Mutating a minibinder against an HXTX phosphoesterase

The target, a phosphoesterase HXTX domain-containing protein from Candidatus Brennerbacteria: MDTQRVFLAILIPDTVKQKIGRNVQKEITTCKQAHWIPQKNWHVTVLPPQYWNEDDIRYRMDVLQDRITQQPFSITLSKIELGPNKRNPRMVWVVGEPSVEYDSCVKQVISILRESEVEPERIKQNRENIVHITLARFPAIFSSRMQWTDKIIHETFPVDHIELWHVDLKRTGAEYTQIGNIQFVNDK

The starting binder, 64 residues long: MSKEDFFKVVSEISEKAFKYEFFFENKKELEEFIKKEIAEYRKKYPISEEDKREIIKEITDAMF

This is the structural model for those sequences.
Amino acid sequence: MDTQRVFLAILIPDTVKQKIGRNVQKEITTCKQAHWIPQKNWHVTVLPPQYWNEDDIRYRMDVLQDRITQQPFSITLSKIELGPNKRNPRMVWVVGEPSVEYDSCVKQVISILRESEVEPERIKQNRENIVHITLARFPAIFSSRMQWTDKIIHETFPVDHIELWHVDLKRTGAEYTQIGNIQFVNDK
Amino acid sequence: MSKEDFFKVVSEISEKAFKYEFFFENKKELEEFIKKEIAEYRKKYPISEEDKREIIKEITDAMF
């Protein structure tokens, strides 16, 4: 009964990732103290990383697909900045406009999973339901050395499903593999 | 230890830790990884117990 480290995420379209990449292209080389997350790993988190065994994966994905009522929605990305707050920054992230639909999606996923569990508290959730994409991490002591100017962007993309990813550890870093998805419901 | 050496040690250990994003289950697991790395760096750098605490804090705060 092997467990896998999994998370649920919204994928970022390649064209949007390319636009983000162009906006930070210079900083990837000039902000030497930051670890930049590979573009292929960029995502918006719906359910944070946690361990599920094979039976849990099958059951939880079936229950999610059976019970989810989330309809397709859009995410609008609005800024690339240092985060999580200005007082003590330790990441570079893209933030989006507040989204009732994203918040509803996350809450619905958590509710469905917890209602079907003997121990609901074992289902981990995000600390905050903020639309964001982490691009880089750095120790806070280097924040004053980051030559960073906030970047205003406006990128909107549709969301019609979420994906379950397995986290695999490689010599070159974390690698994600899609092992499932949940399609949103088109209502009439 | 010198400020320059401290920054170098923090930068190198954090790079090793951060490339394994989403892998560490909790803050404690990450701390154990960092402690193992600090033990190796103590072979070359005079890392005090206070330096050790600061290194652990700087890296864990950036992930958790």

The site includes a hydrophobic patch of target Pro139, Ile141 and Phe142, a polar stretch around target His35 and Arg137, and strands bearing target Arg5, Val167, Leu169 and Tyr176. The binder's first helix spans these, while its third helix reaches target Arg90, Arg137 and Ile141. All structures and binding effects here are computed rather than measured, and may be mistaken.

Each variant is compared with the template, the best design so far. Mutations are always in the binder. Residues numbered above 64 belong to the target, and lower ones to the binder unless marked otherwise.

1. Q: Does predicted binding rise after p.Phe7Tyr and p.Glu21Arg? A: No, it falls. Tyr7 keeps the phenylalanine's partners, but position 21 gives up a hydrogen bond to target Tyr176 and brings a positive charge near Arg137. Repulsion is a plausible cause. The starting design remains the template.

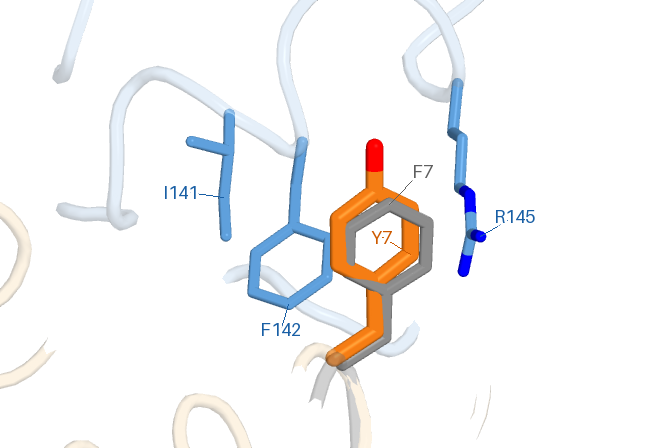
Position 7 in p.Phe7Tyr, with the old side chain gray, the new one orange, and target Ile141, Phe142 and Arg145 blue. These views use one predicted model apiece and draw its polar contacts as dashes; only those that persist from model to model count as bonds in the text.

2. Q: Do p.Lys3Leu and p.Glu58Gln bring about stronger binding than the template's? A: Yes, stronger binding is predicted, and both are carried forward. Neither residue at position 3 makes lasting contact. Gln58, like the glutamate, hydrogen-bonds to the backbone of target Ala140 and Ile141, so contacts alone do not explain the gain. A neutral amide may be cheaper to bury there.

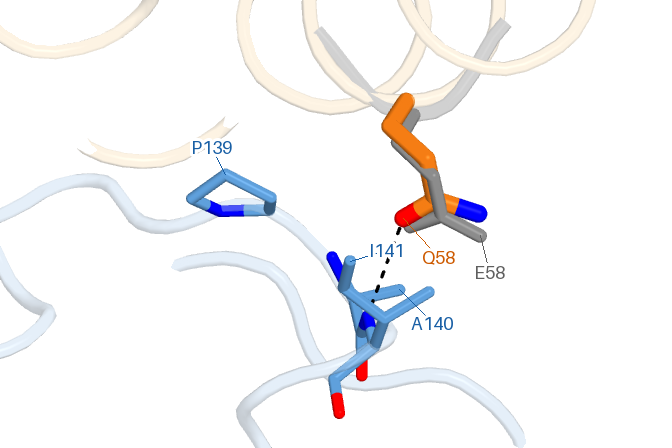
The p.Glu58Gln mutation beside target Pro139, Ala140 and Ile141.

3. Q: Suppose p.Phe7Leu, p.Ser11Tyr, p.Phe23Gln and p.Glu25Arg are present. Is this a poorer binder? A: No, a better one is predicted, and all four enter the template. Tyr11 reaches target Gln33 as well as Phe142, Leu7 still covers Ile141 and Phe142, and Gln23 stays against Leu169 but loses a backbone bond to target Arg5. Arg25 sits near that same arginine, so the gain may come despite this mutation.

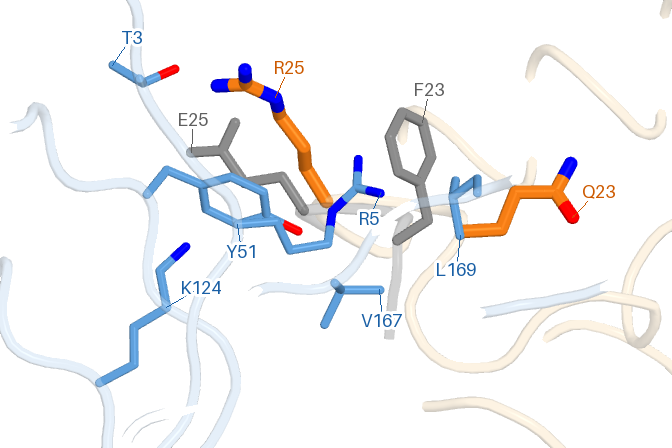
Mutations p.Glu25Arg and p.Phe23Gln with target Arg5, Tyr51, Lys124 and Leu169.

4. Q: Does the variant with p.Glu21Arg and p.Ala62Gln represent an improvement in binding? A: No, a large regression is predicted. Gln62 adds contacts with target Arg90, Phe138 and Pro139, but Phe18 loses the latter two, and Arg21 forfeits the hydrogen bond to Tyr176. New contacts at one position need not mean a net gain.

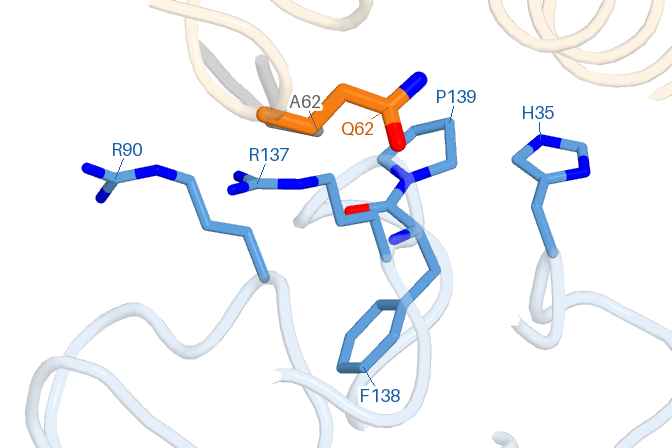
The p.Ala62Gln mutation among target Arg90, Arg137, Phe138 and Pro139.

5. Q: Do p.Tyr20Glu and p.Phe22Ile raise predicted binding? A: They don't; they lower it. Tyr20 lies against target Leu169, Lys170, Gly173 and Ala174, whereas Glu20 only grazes Leu169. Ile22 exchanges target Phe7, His43, Pro49 and Tyr176 for other neighbours. Losing the broad surfaces of two rings may be the cost.

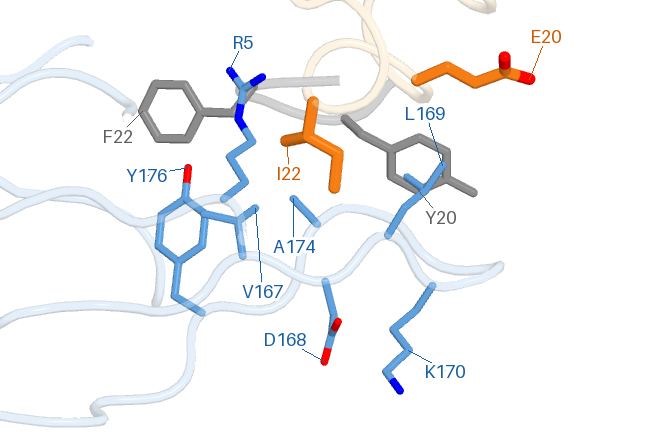
Mutations p.Phe22Ile and p.Tyr20Glu near target Arg5, Val167, Leu169 and Tyr176.

6. Q: Does binding rise after p.Leu7Ile and p.Asp61Glu? A: No, it is predicted to fall. Ile7 keeps target Phe142 but trades Ile141 for Arg145, while position 61 retains its backbone bond to Arg90. Isoleucine branches closer to the backbone than leucine, which may suit this helix and patch less well.

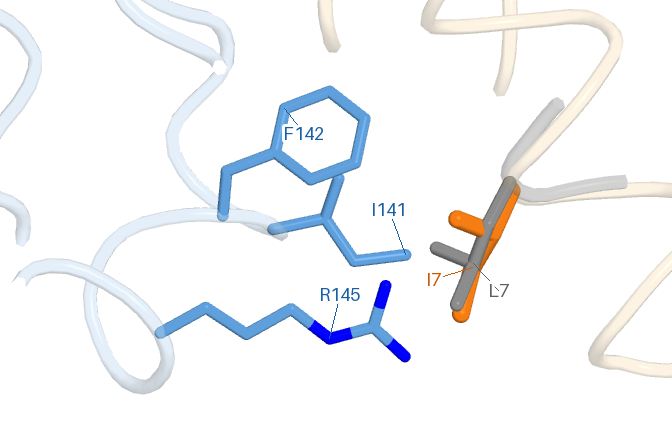
The p.Leu7Ile mutation facing target Ile141, Phe142 and Arg145.

7. Q: Do p.Gln58Tyr and p.Met63Gln bring about stronger binding? A: No, predicted binding weakens sharply. In the template, Gln58 bonds to the target backbone and Met63 rests on Arg137. The variant cannot be placed reliably, so it is only a guess that tyrosine is too bulky to stand in for the amide.

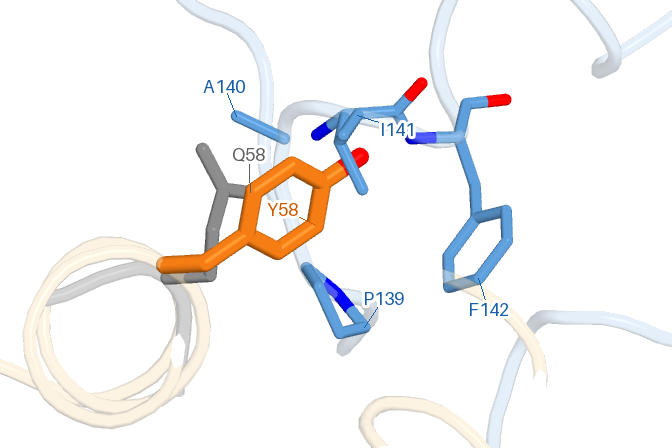
The p.Gln58Tyr mutation laid onto the template's pose, by target Pro139 through Phe142.

8. Q: Suppose p.Phe18Leu, p.Phe22Met, p.Gln58His and p.Ala62Met are present. Is this a poorer binder? A: Yes, a poorer one is predicted. Leu18 lets go of target Phe138 and Pro139, although Met62 picks them up. Met22 loses the backbone bond to target Arg5, and His58 touches Ile141 without glutamine's hydrogen bonds. The losses may outweigh the new packing.

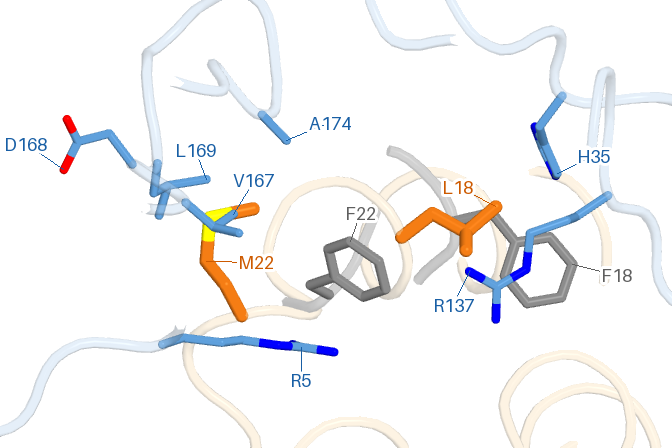
Mutations p.Phe22Met and p.Phe18Leu with target Arg5, His35, Arg137 and Val167.

9. Q: Does the variant with p.Phe22His and p.Met63Val represent an improvement? A: Yes, a predicted improvement, and it becomes the template. His22 leaves phenylalanine's packing partners, lies against target Arg5 and Val167, and hydrogen-bonds to that arginine through its ring and to target Tyr51 through its backbone. Target Arg137 gains a bond to the Val63 backbone and a salt bridge with Glu21. These polar links plausibly help, though neither mutation can claim sole credit.

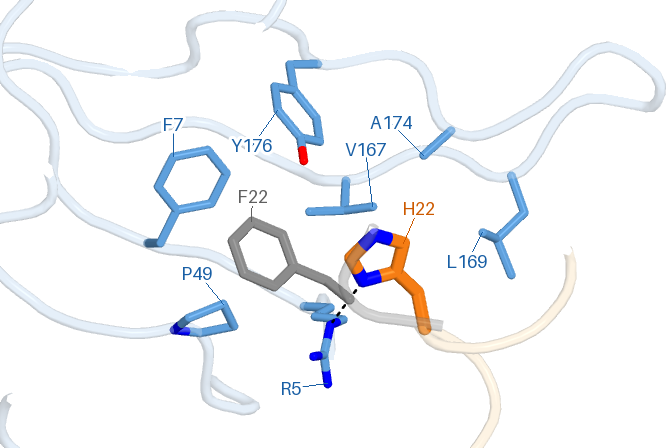
The p.Phe22His mutation among target Arg5, Phe7, Pro49, Val167 and Tyr176.

10. Q: Do p.Leu7Ile and p.Gln58Trp raise predicted binding? A: They don't; they lower it greatly. The binder sits differently: both positions leave target Ile141, with Ile7 moving to target His35 and Trp58 to that histidine and Arg137 through Pro139. The large indole may not fit where glutamine meets the backbone.

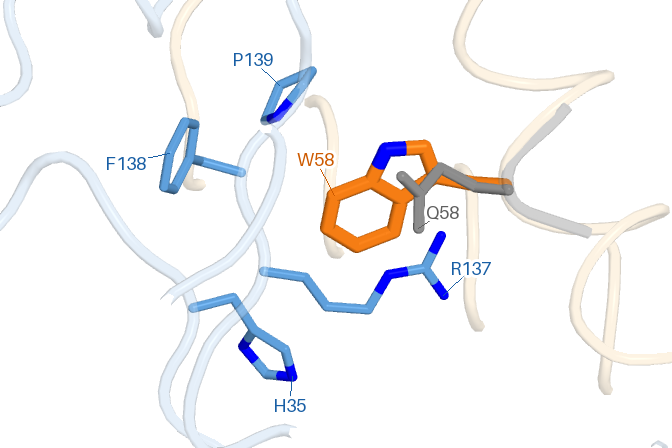
The p.Gln58Trp mutation by target His35 and Arg137 through Pro139, with the template laid onto the new pose.

11. Q: Does binding rise after p.Leu7Val, p.Phe18Val, p.Gln58Ser and p.Asp61Ser? A: No, it is predicted to fall steeply. No trustworthy arrangement emerges, so the new contacts are unknown. All four side chains shrink, probably removing support from the hydrophobic patch and from target His35 and Arg137 at once.

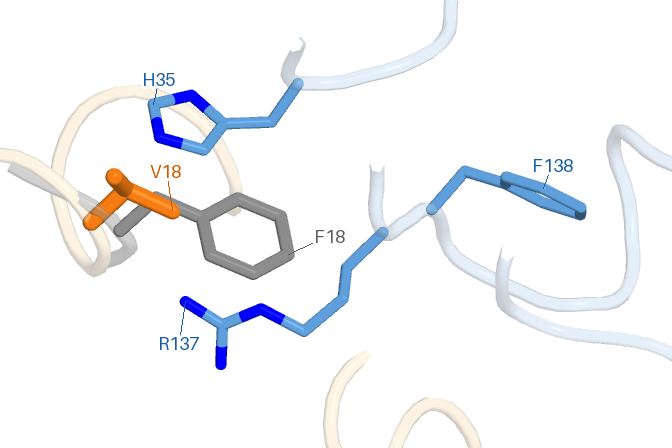
The p.Phe18Val mutation laid onto the template's pose, near target His35, Arg137 and Phe138.

12. Q: Do p.Leu3Phe, p.Tyr11Val, p.Phe18Met and p.Lys19Val bring about stronger binding? A: No, modelled binding weakens greatly. Phe3 gains target Ile141, Met18 keeps its predecessor's partners, and position 19 remains marginal. However, Val11 falls short of target Gln33, Val10 leaves Phe142, and the Glu21 salt bridge disappears, which together may explain the drop.

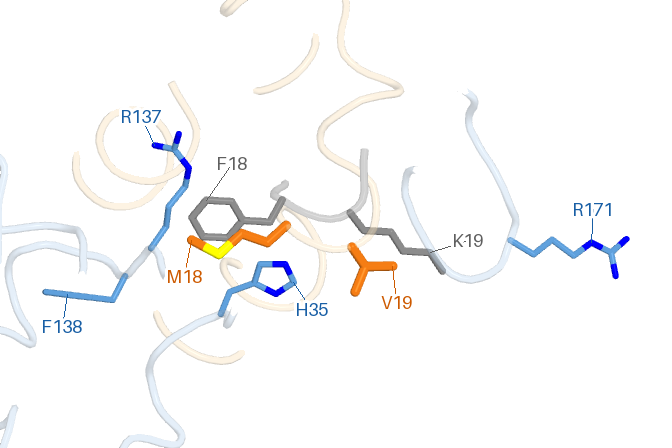
Mutations p.Phe18Met and p.Lys19Val with target His35, Arg137, Phe138 and Arg171.

13. Q: Suppose p.Leu7Phe, p.Tyr11Ser, p.His22Asp and p.Gln23Phe are present. Is this a poorer binder? A: Yes, a far poorer one is predicted. Three mutations restore starting residues, and Ser11 loses target Gln33. Asp22 bonds to Tyr176 but holds target Arg5 only through its backbone, so an opposite charge apparently does not reproduce histidine's fit. Wider packing by Phe23 does not rescue the variant.

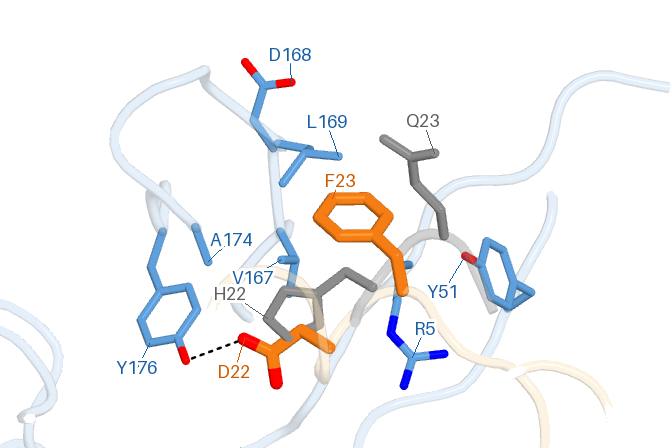
Mutations p.His22Asp and p.Gln23Phe near target Arg5, Tyr51, Leu169 and Tyr176.

14. Q: Does the variant with p.Tyr11Met and p.Glu21Gln represent an improvement? A: No, a predicted regression. Met11 retains target Gln33 and Phe142, while neutral Gln21 loses the salt bridge to Arg137 and merely brushes target His35. The missing charge is a likely contributor.

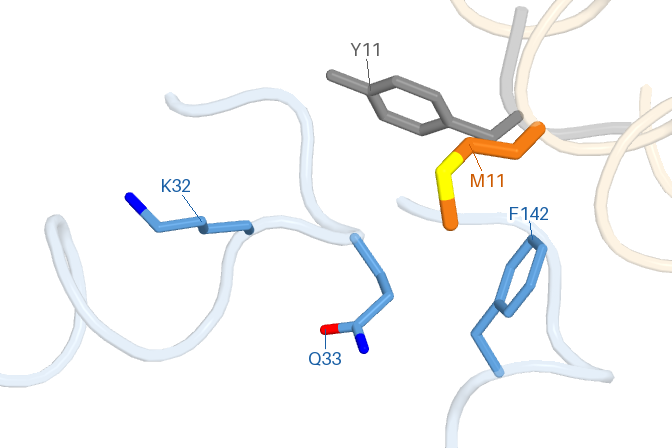
The p.Tyr11Met mutation beside target Lys32, Gln33 and Phe142.

15. Q: Do p.Leu7Phe and p.Gln58Glu raise computed binding? A: They don't; they lower it sharply. Both restored starting residues keep the template's partners, so the contacts offer no explanation. A penalty for burying charge beside target Ile141 would agree with variant 2, but Phe7 may also contribute.

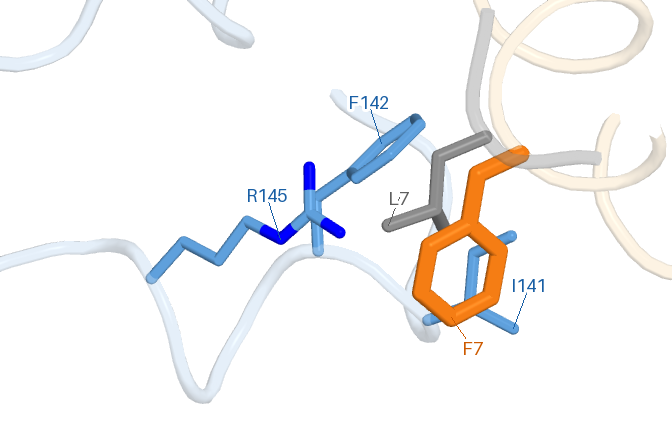
The p.Leu7Phe mutation facing target Ile141, Phe142 and Arg145.

16. Q: Does binding rise after p.Tyr11Met and p.Glu15Ala? A: No, it is expected to fall. Met11 again keeps tyrosine's partners, and Ala15 loses only a faint touch on target His35. Further along, His22 releases target Arg5 and Gln23 leaves Leu169, suggesting an indirect cost.

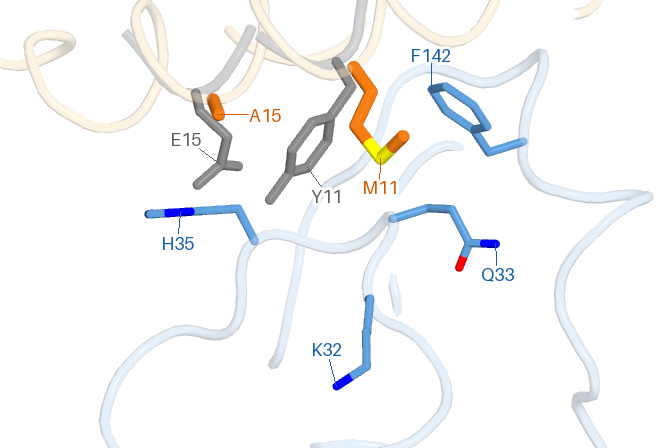
Mutations p.Tyr11Met and p.Glu15Ala with target Lys32, Gln33, His35 and Phe142.

17. Q: Do p.Asp61Asn and p.Ala62Pro bring about stronger binding? A: No, predicted binding weakens greatly. In the template, the Asp61 backbone bonds to target Arg90 and Ala62 nestles against Phe138 and Pro139. The variant has no dependable placement. Proline lacks a backbone amide hydrogen and may distort the end of this helix.

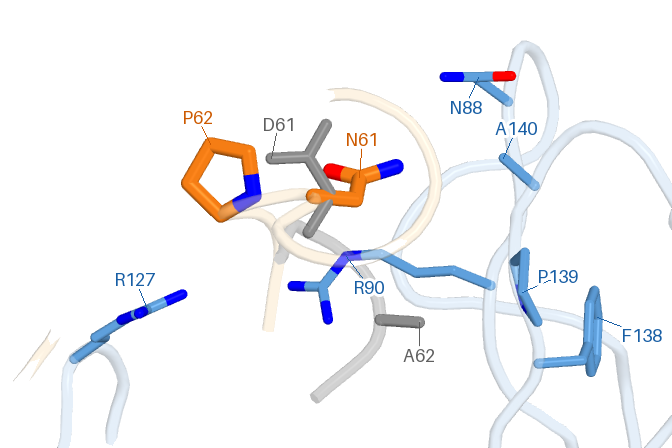
Mutations p.Ala62Pro and p.Asp61Asn laid onto the template's pose, near target Arg90, Phe138 and Pro139.

18. Q: Suppose p.Phe18Leu and p.Glu21Arg are present. Is this a poorer binder? A: Yes, a much poorer one is predicted. Leu18 still touches target His35 and Arg137, but Arg21 replaces the salt bridge to Arg137 with a like charge. Turning attraction into repulsion probably contributes.

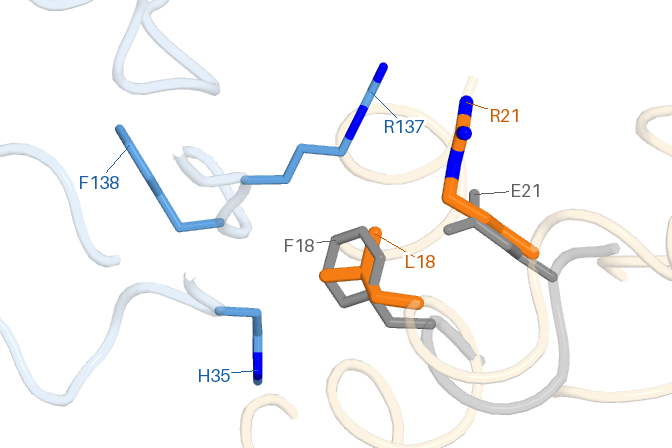
Mutations p.Phe18Leu and p.Glu21Arg beside target His35, Arg137 and Phe138.

The best design overall is variant 9, predicted to bind far better than the start, with a confidently modelled interface. It carries p.Lys3Leu, p.Phe7Leu, p.Ser11Tyr, p.Phe22His, p.Phe23Gln, p.Glu25Arg, p.Glu58Gln and p.Met63Val.

Its sequence: MSLEDFLKVVYEISEKAFKYEHQFRNKKELEEFIKKEIAEYRKKYPISEEDKREIIKQITDAVF

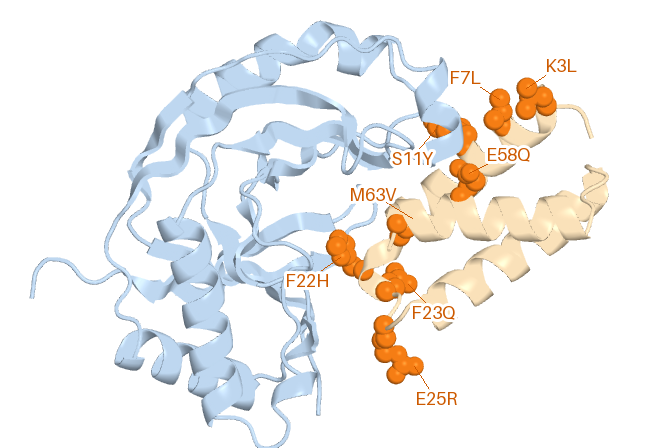
The final complex, with the target pale blue, the binder pale orange, and side chains that differ from the start as orange spheres.

What does this target want from a binder? Every variant combines mutations, so preferences at single positions are inferences. Over target Pro139, Ile141 and Phe142, the predictions favor a hydrophobic face of Phe6, Leu7, Val10 and Tyr11, with the tyrosine extending to target Gln33. Beside it they favor a neutral amide, Gln58, bonded to the backbone of Ala140 and Ile141.

Around the target's arginines, they favor aromatic Phe18 and acidic Glu21 against Arg137, and a ring that can both pack and hydrogen-bond, His22, against target Arg5. At the binder's end, small Ala62 fits against Phe138 and Pro139, while the neighbouring backbone engages Arg90, Arg127 and Arg137.

The predictions argue against removing or reversing the charge at binder position 21, placing a ring, an acid or a very short side chain at 58, using isoleucine or valine at 7, giving up the rings at 11 and 18, and putting proline at 62.